# Side chains at the interface: a minibinder for a DUF416 family protein

The target was a DUF416 family protein from Bacteroidales: MEKTIEDSILALSPNKQLLFGISCVIRMESFLESYLISLDKRSRFVPISQLTDKVLFNCTLELFNQIETRVSCDDIKLVEQIIPDTDEDGINEAVLAQNAAIALAYCLDFIKENDAKYIGYCAIKLIETADIIALSNKRMSNSDAFISQELAVQKQLLRVIHHMDSGFDLIELNKFKQKIMQLKVEC

The starting design was a helical minibinder of 88 residues: SLEIIKEVDEIIEQLDQKLSRLEEIYKKDGKLASDEAKELGKEVVELREKVEKLSPTGLFFFNMMLEALATSVGQTAEELMELLESYA

Let us begin with the site, a mostly helical surface running from target D144 to L183. It offered hydrophobic side chains such as V153, L157 and V160, alongside polar and charged ones such as K155, Q156, R159, H163 and K179. The binder faced it with helices 1 and 3.

All structures and binding effects here were computed, not measured, and may be mistaken. Each variant made one substitution in the binder and was compared with the incumbent, the best design up to that point.

## 1. D16->Q

D16->Q was predicted to be a setback. On binder helix 1, the aspartate had rested against target R159 and H163 and hydrogen-bonded to the histidine. Glutamine still touched both, but the hydrogen bond disappeared, as did the contact between binder A68 and target H163. A neutral amide probably suited this spot less well than a carboxylate.

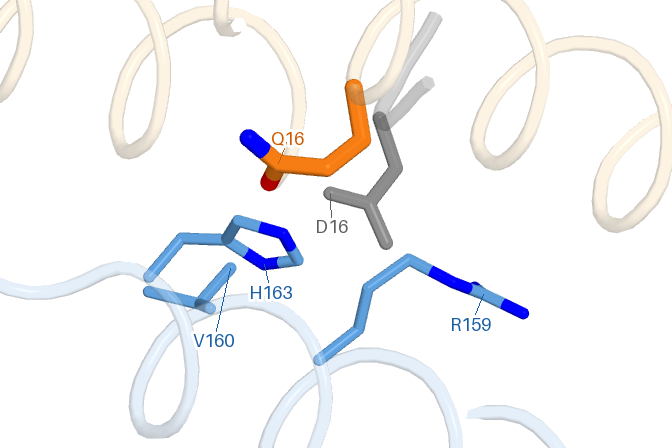
D16->Q beside target R159, V160 and H163, with the old side chain in gray, the new one in orange and target residues in blue. These views use one predicted model apiece and draw its polar contacts as dashes; the description keeps to bonds found in a majority of the models.

## 2. E13->W

When E13->W was introduced, the computed verdict for binding was severe impairment. The glutamate, on helix 1, had formed a salt bridge with target R159. With tryptophan the binder adopted a different pose, and the new ring lay against target E6, L10, A116, K117, G120 and Y121. Trading a charge for a bulky aromatic apparently undermined the original arrangement, and the new contacts did not compensate.

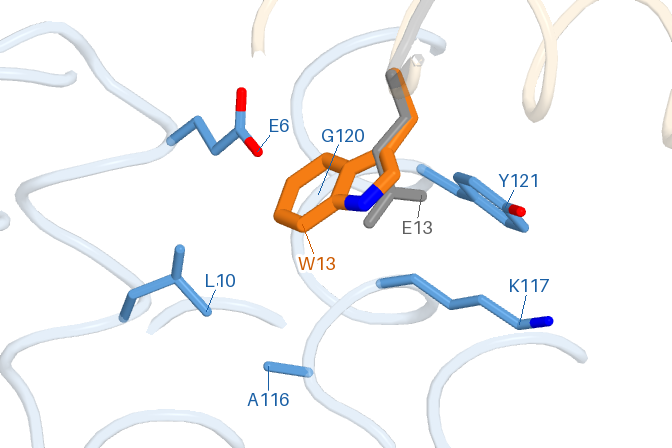
E13->W, with the old binder laid onto the new pose, near target E6, L10, A116, K117, G120 and Y121.

## 3. F61->Y

Judged against the incumbent, the F61->Y variant's predicted hold on the target was far looser. On helix 3, the phenylalanine had nestled among target V153, Q156, L157 and L183. The tyrosine variant could not be placed reliably, so we had no new contacts to inspect. One plausible cost was putting a hydroxyl into largely hydrophobic surroundings.

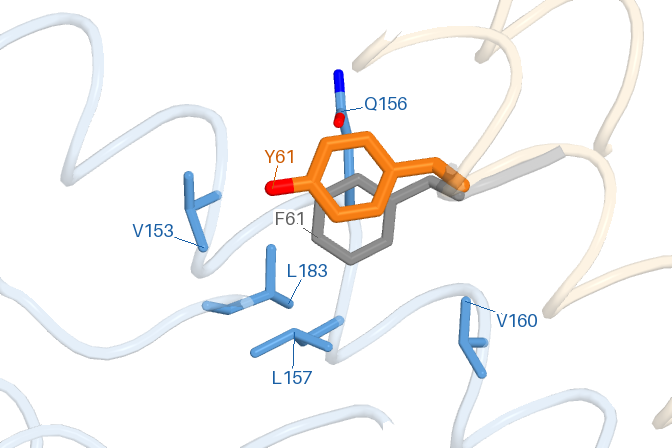
F61->Y with target V153, Q156, L157, V160 and L183.

## 4. F60->Q

Once the binder acquired F60->Q, the modelled complex was about as stable as before. This helix 3 ring had leaned on target K179, Q182 and L183. Glutamine kept the L183 contact and hydrogen-bonded to Q182 and the backbone of K179, while binder D9 lost its salt bridge to target R159. The gains and losses seemed to cancel, and the starting design remained the incumbent.

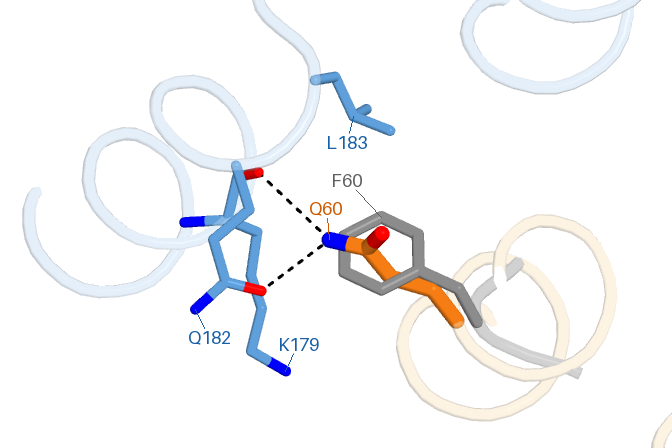
F60->Q beside target K179, Q182 and L183.

## 5. E23->K

Swapping in E23->K gave a stronger predicted binder. At this helix 1 position, both glutamate and lysine only grazed target H163, although binder M65 gained a contact with target R159. The local contacts did not explain the gain; a small shift in seating or a longer-range charge effect may have contributed. The variant became the incumbent, and K23 was carried forward.

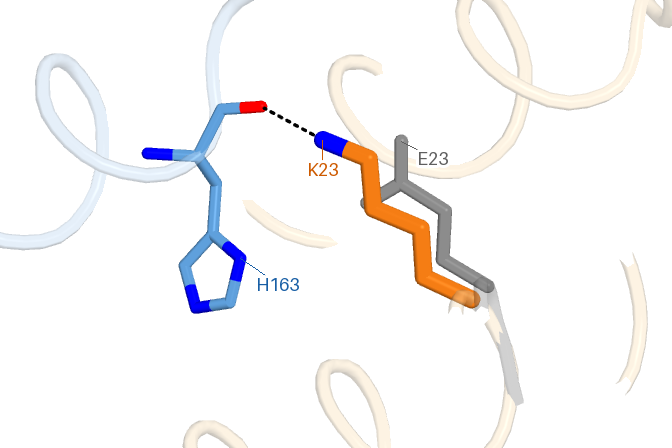
E23->K near target H163.

## 6. S20->H

With S20->H, the modelled complex seemed more loosely bound. The helix 1 serine had scarcely reached target H163, whereas histidine pressed against it. Meanwhile, binder M65 lost its recently acquired contact with target R159. The larger side chain may have made its own contact at the expense of the fit nearby, and S20 stayed.

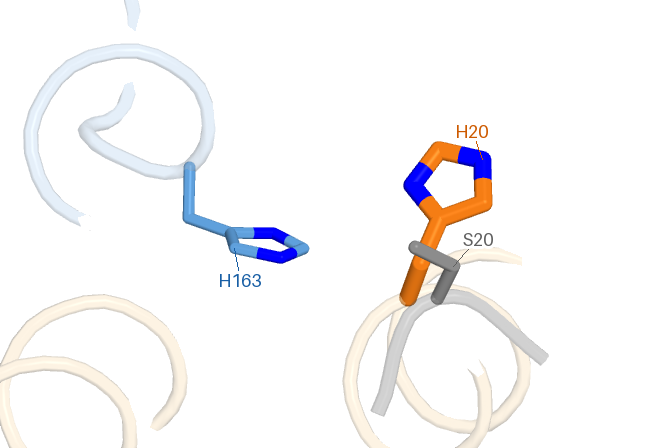
S20->H next to target H163.

## 7. M65->Y

M65->Y was predicted to be a major setback. The methionine on helix 3 had lain across target R159 and V160. Tyrosine kept both, reached target H163 and hydrogen-bonded to target Q156, so the contacts alone did not account for the loss. Perhaps a rigid ring fitted poorly where a flexible chain could mould itself to the surface.

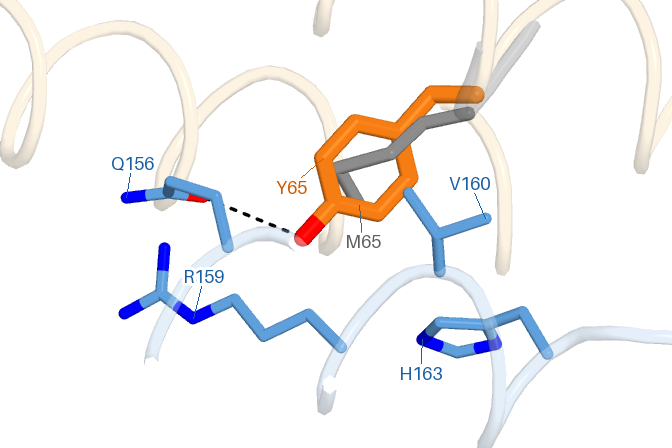
M65->Y among target Q156, R159, V160 and H163.

## 8. I5->R

When I5->R was introduced, the predicted result was heavily impaired binding. Near the start of helix 1, isoleucine had covered target A145, S148 and Q149. Arginine retained Q149 and hydrogen-bonded to the backbone of A145, but left S148, and binder L2 came away from target A145. A long, charged side chain probably disturbed the close fit that a compact hydrophobic one had allowed.

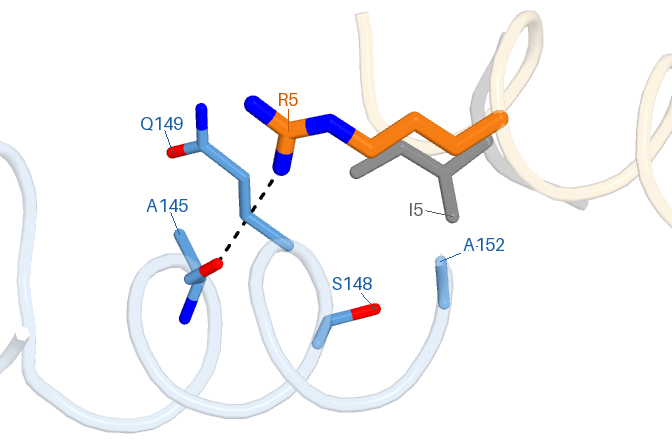
I5->R with target A145, S148, Q149 and A152.

## 9. I12->M

Compared with the incumbent, the I12->M variant had a firmer computed hold on the target. Isoleucine, on helix 1, had touched target Q156. Methionine kept that contact and extended to target R159, against which binder D16 also settled. Its longer, unbranched chain may have lain well along the hydrocarbon portion of the arginine. M12 joined K23 in the new incumbent.

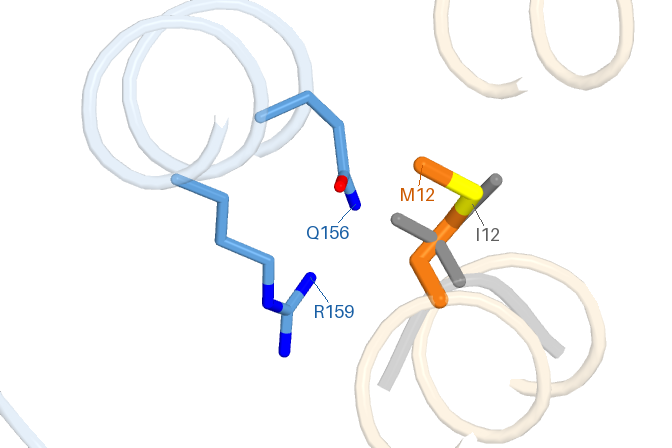
I12->M beside target Q156 and R159.

## 10. F60->L

With the binder carrying F60->L, the complex was expected to be about as stable as before. Leucine met target K179, Q182 and L183 just as phenylalanine had, and binder M64 gained a contact with target L157. Together with the glutamine result, this suggested that position 60 did not need an aromatic ring. The incumbent kept F60.

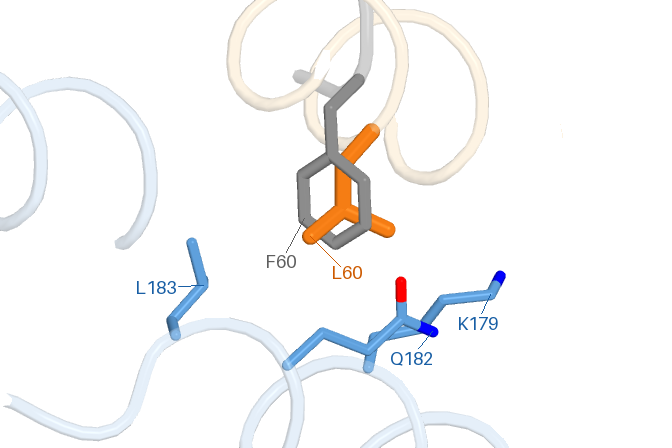
F60->L against target K179, Q182 and L183.

## 11. E78->D

Swapping in E78->D left predicted binding much like the incumbent's. This position was on helix 4, and neither residue made a lasting contact with the target. Shortening a side chain outside the interface while keeping its charge presumably changed little that the target could sense. The substitution was not retained.

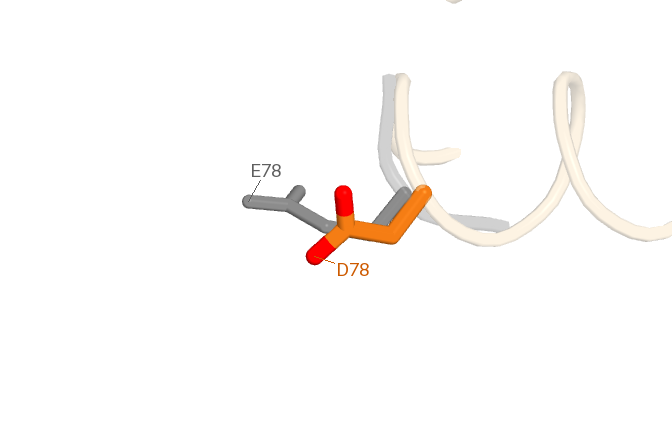
E78->D, with no target residue close enough to be drawn.

## 12. F61->Y

With F61->Y, now in a binder carrying K23 and M12, the modelled complex seemed less tightly bound. This time tyrosine sat where phenylalanine had, among target V153, Q156, L157 and L183, but binder M12 lost touch with target R159. The penalty was milder than before, yet both results suggested that this mostly nonpolar patch accommodated the extra hydroxyl poorly.

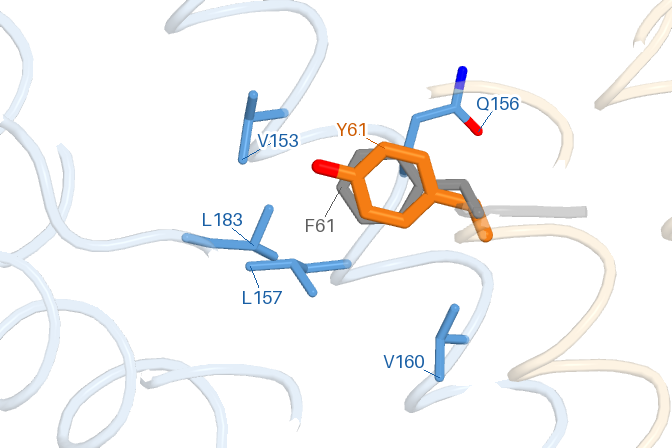
F61->Y among target V153, Q156, L157, V160 and L183.

## 13. D16->E

D16->E was likely a wash, according to the prediction. Like aspartate, glutamate contacted target R159 and H163 and hydrogen-bonded to the histidine. It gave up a backbone hydrogen bond with H163 and formed a salt bridge to R159, while binder E13 lost its own bridge to that arginine. Binder E67 gained one with target K179. Recall that glutamine had fared worse here, so charge seemed to matter more than length. D16 stayed.

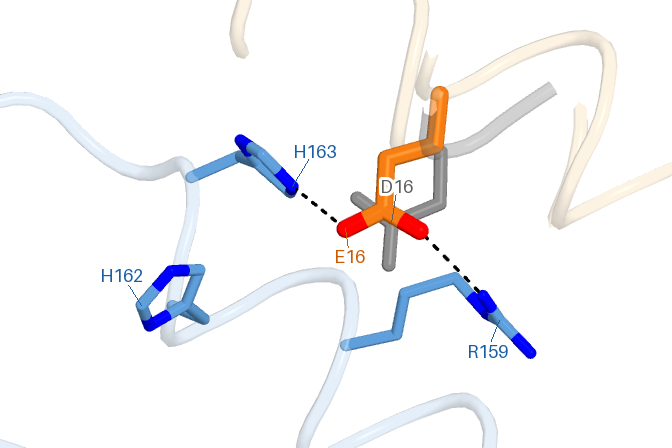
D16->E beside target R159, H162 and H163.

## 14. S20->V

When S20->V was introduced, the computed verdict was essentially no change. Valine, like serine, merely brushed target H163. Binder E67 gained the salt bridge to target K179, while binder D16 lost its backbone hydrogen bond with target H163. Given the earlier histidine result, position 20 appeared to tolerate small side chains better than a ring. The serine was kept.

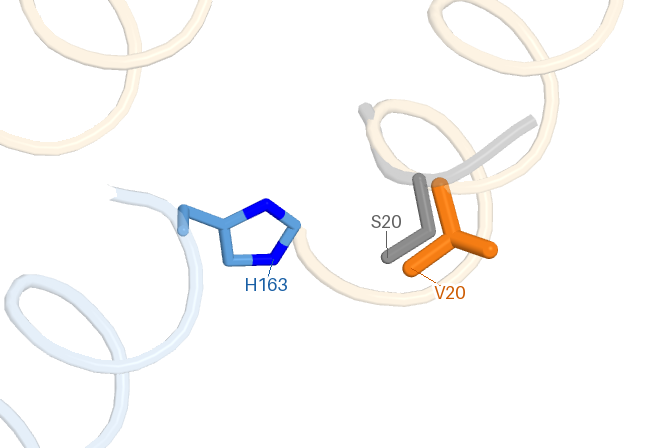
S20->V near target H163.

## 15. M64->L

Judged against the incumbent, the M64->L variant's predicted hold was neither firmer nor looser. The helix 3 methionine had spanned target V160, F176 and K179. Leucine no longer reached F176 but kept the others, and binder E67 again paired with target K179. A shorter hydrophobic side chain seemed adequate, though it did not displace M64.

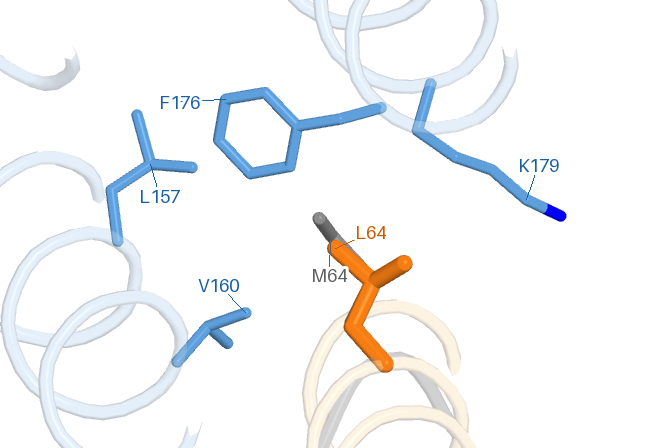
M64->L with target L157, V160, F176 and K179.

## 16. L19->V

Once the binder acquired L19->V, the modelled complex was more stable. Leucine, on helix 1, had made only glancing contact with target H163, yet the smaller valine sat against it. Binder K23 now hydrogen-bonded to that histidine, and binder E67 bridged to target K179. Binder D16 exchanged its backbone hydrogen bond with target H163 for a salt bridge to target R159.

Trimming the side chain may have let helix 1 settle more snugly. The E67 bridge was probably not the whole explanation, since it had also appeared in neutral variants. V19 was carried into the new incumbent.

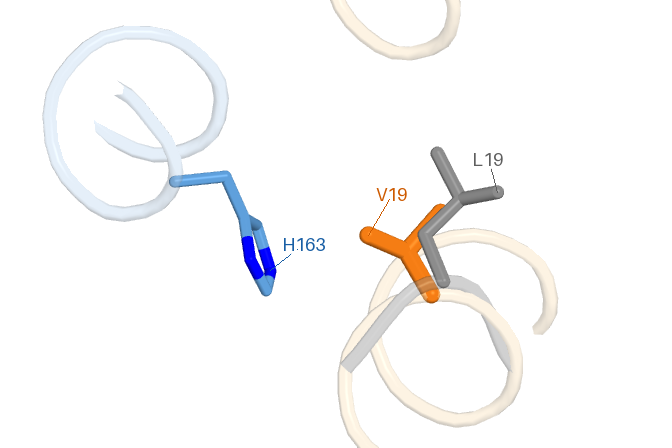
L19->V next to target H163.

## 17. T71->Y

Swapping in T71->Y produced a design predicted to bind about as well as the incumbent. The helix 3 threonine had hardly met target E172. Tyrosine lay against target D165, F168 and E172 and hydrogen-bonded to the backbone of target G167. These added contacts brought no evident benefit, perhaps because shielding acidic groups from water carried its own cost. T71 stayed.

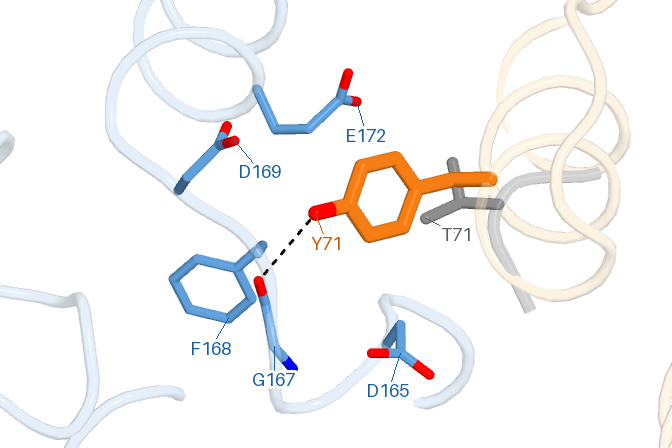
T71->Y with target D165, G167, F168, D169 and E172.

## 18. E13->D

With E13->D, the modelled complex seemed about as tightly bound as before. Aspartate preserved the salt bridge that glutamate had made with target R159, despite being one carbon shorter. Set beside the tryptophan result, this suggested that an acid of either length served position 13. The incumbent kept E13.

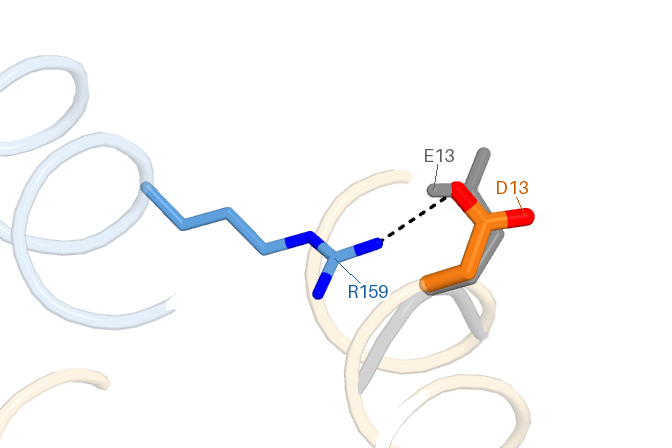
E13->D beside target R159.

## The best design and what this target wanted

The best design carried I12->M + L19->V + E23->K. It ranked far above the start in predicted binding, and its interface was modelled with confidence.

Its sequence was: SLEIIKEVDEIMEQLDQKVSRLKEIYKKDGKLASDEAKELGKEVVELREKVEKLSPTGLFFFNMMLEALATSVGQTAEELMELLESYA

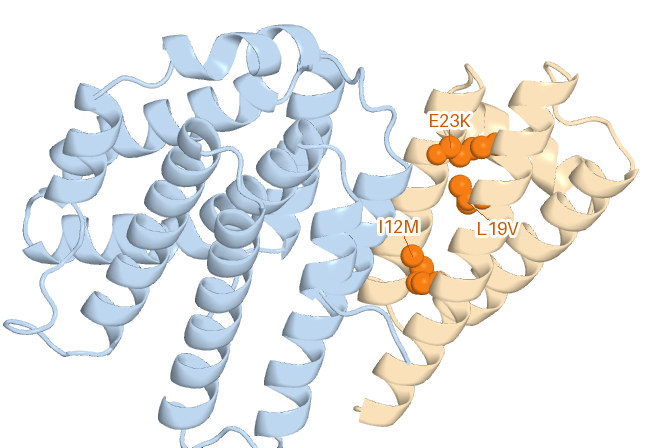
The whole final complex, with the target in pale blue, the binder in pale orange and the side chains that differ from the start as orange spheres.

So what did the predictions favor? Along binder helix 1, they favored acids facing target R159. Either aspartate or glutamate served at positions 13 and 16, with residue 16 also hydrogen-bonding to target H163. Binder D9 bridged to target K155 and R159, although it was never varied. Around those charges, the preferred binder residues were a compact hydrophobic isoleucine at 5 and a flexible methionine at 12, with a short valine at 19 and a lysine at 23 meeting target H163.

On binder helix 3, they favored phenylalanine at 61 in the target's hydrophobic patch and methionine at 65 across target R159, V160 and H163, with binder E67 paired to target K179. Position 64 accepted methionine or leucine, and position 60 accepted aromatic, aliphatic or polar side chains.

The changes to avoid in the binder were a hydroxyl on the ring at 61, arginine at 5, a neutral amide at 16, and bulky rings at 13, 20 or 65. Extra contacts alone were a poor guide: the predictions favored side chains that fitted closely while preserving their neighbors' interactions around target R159 and H163.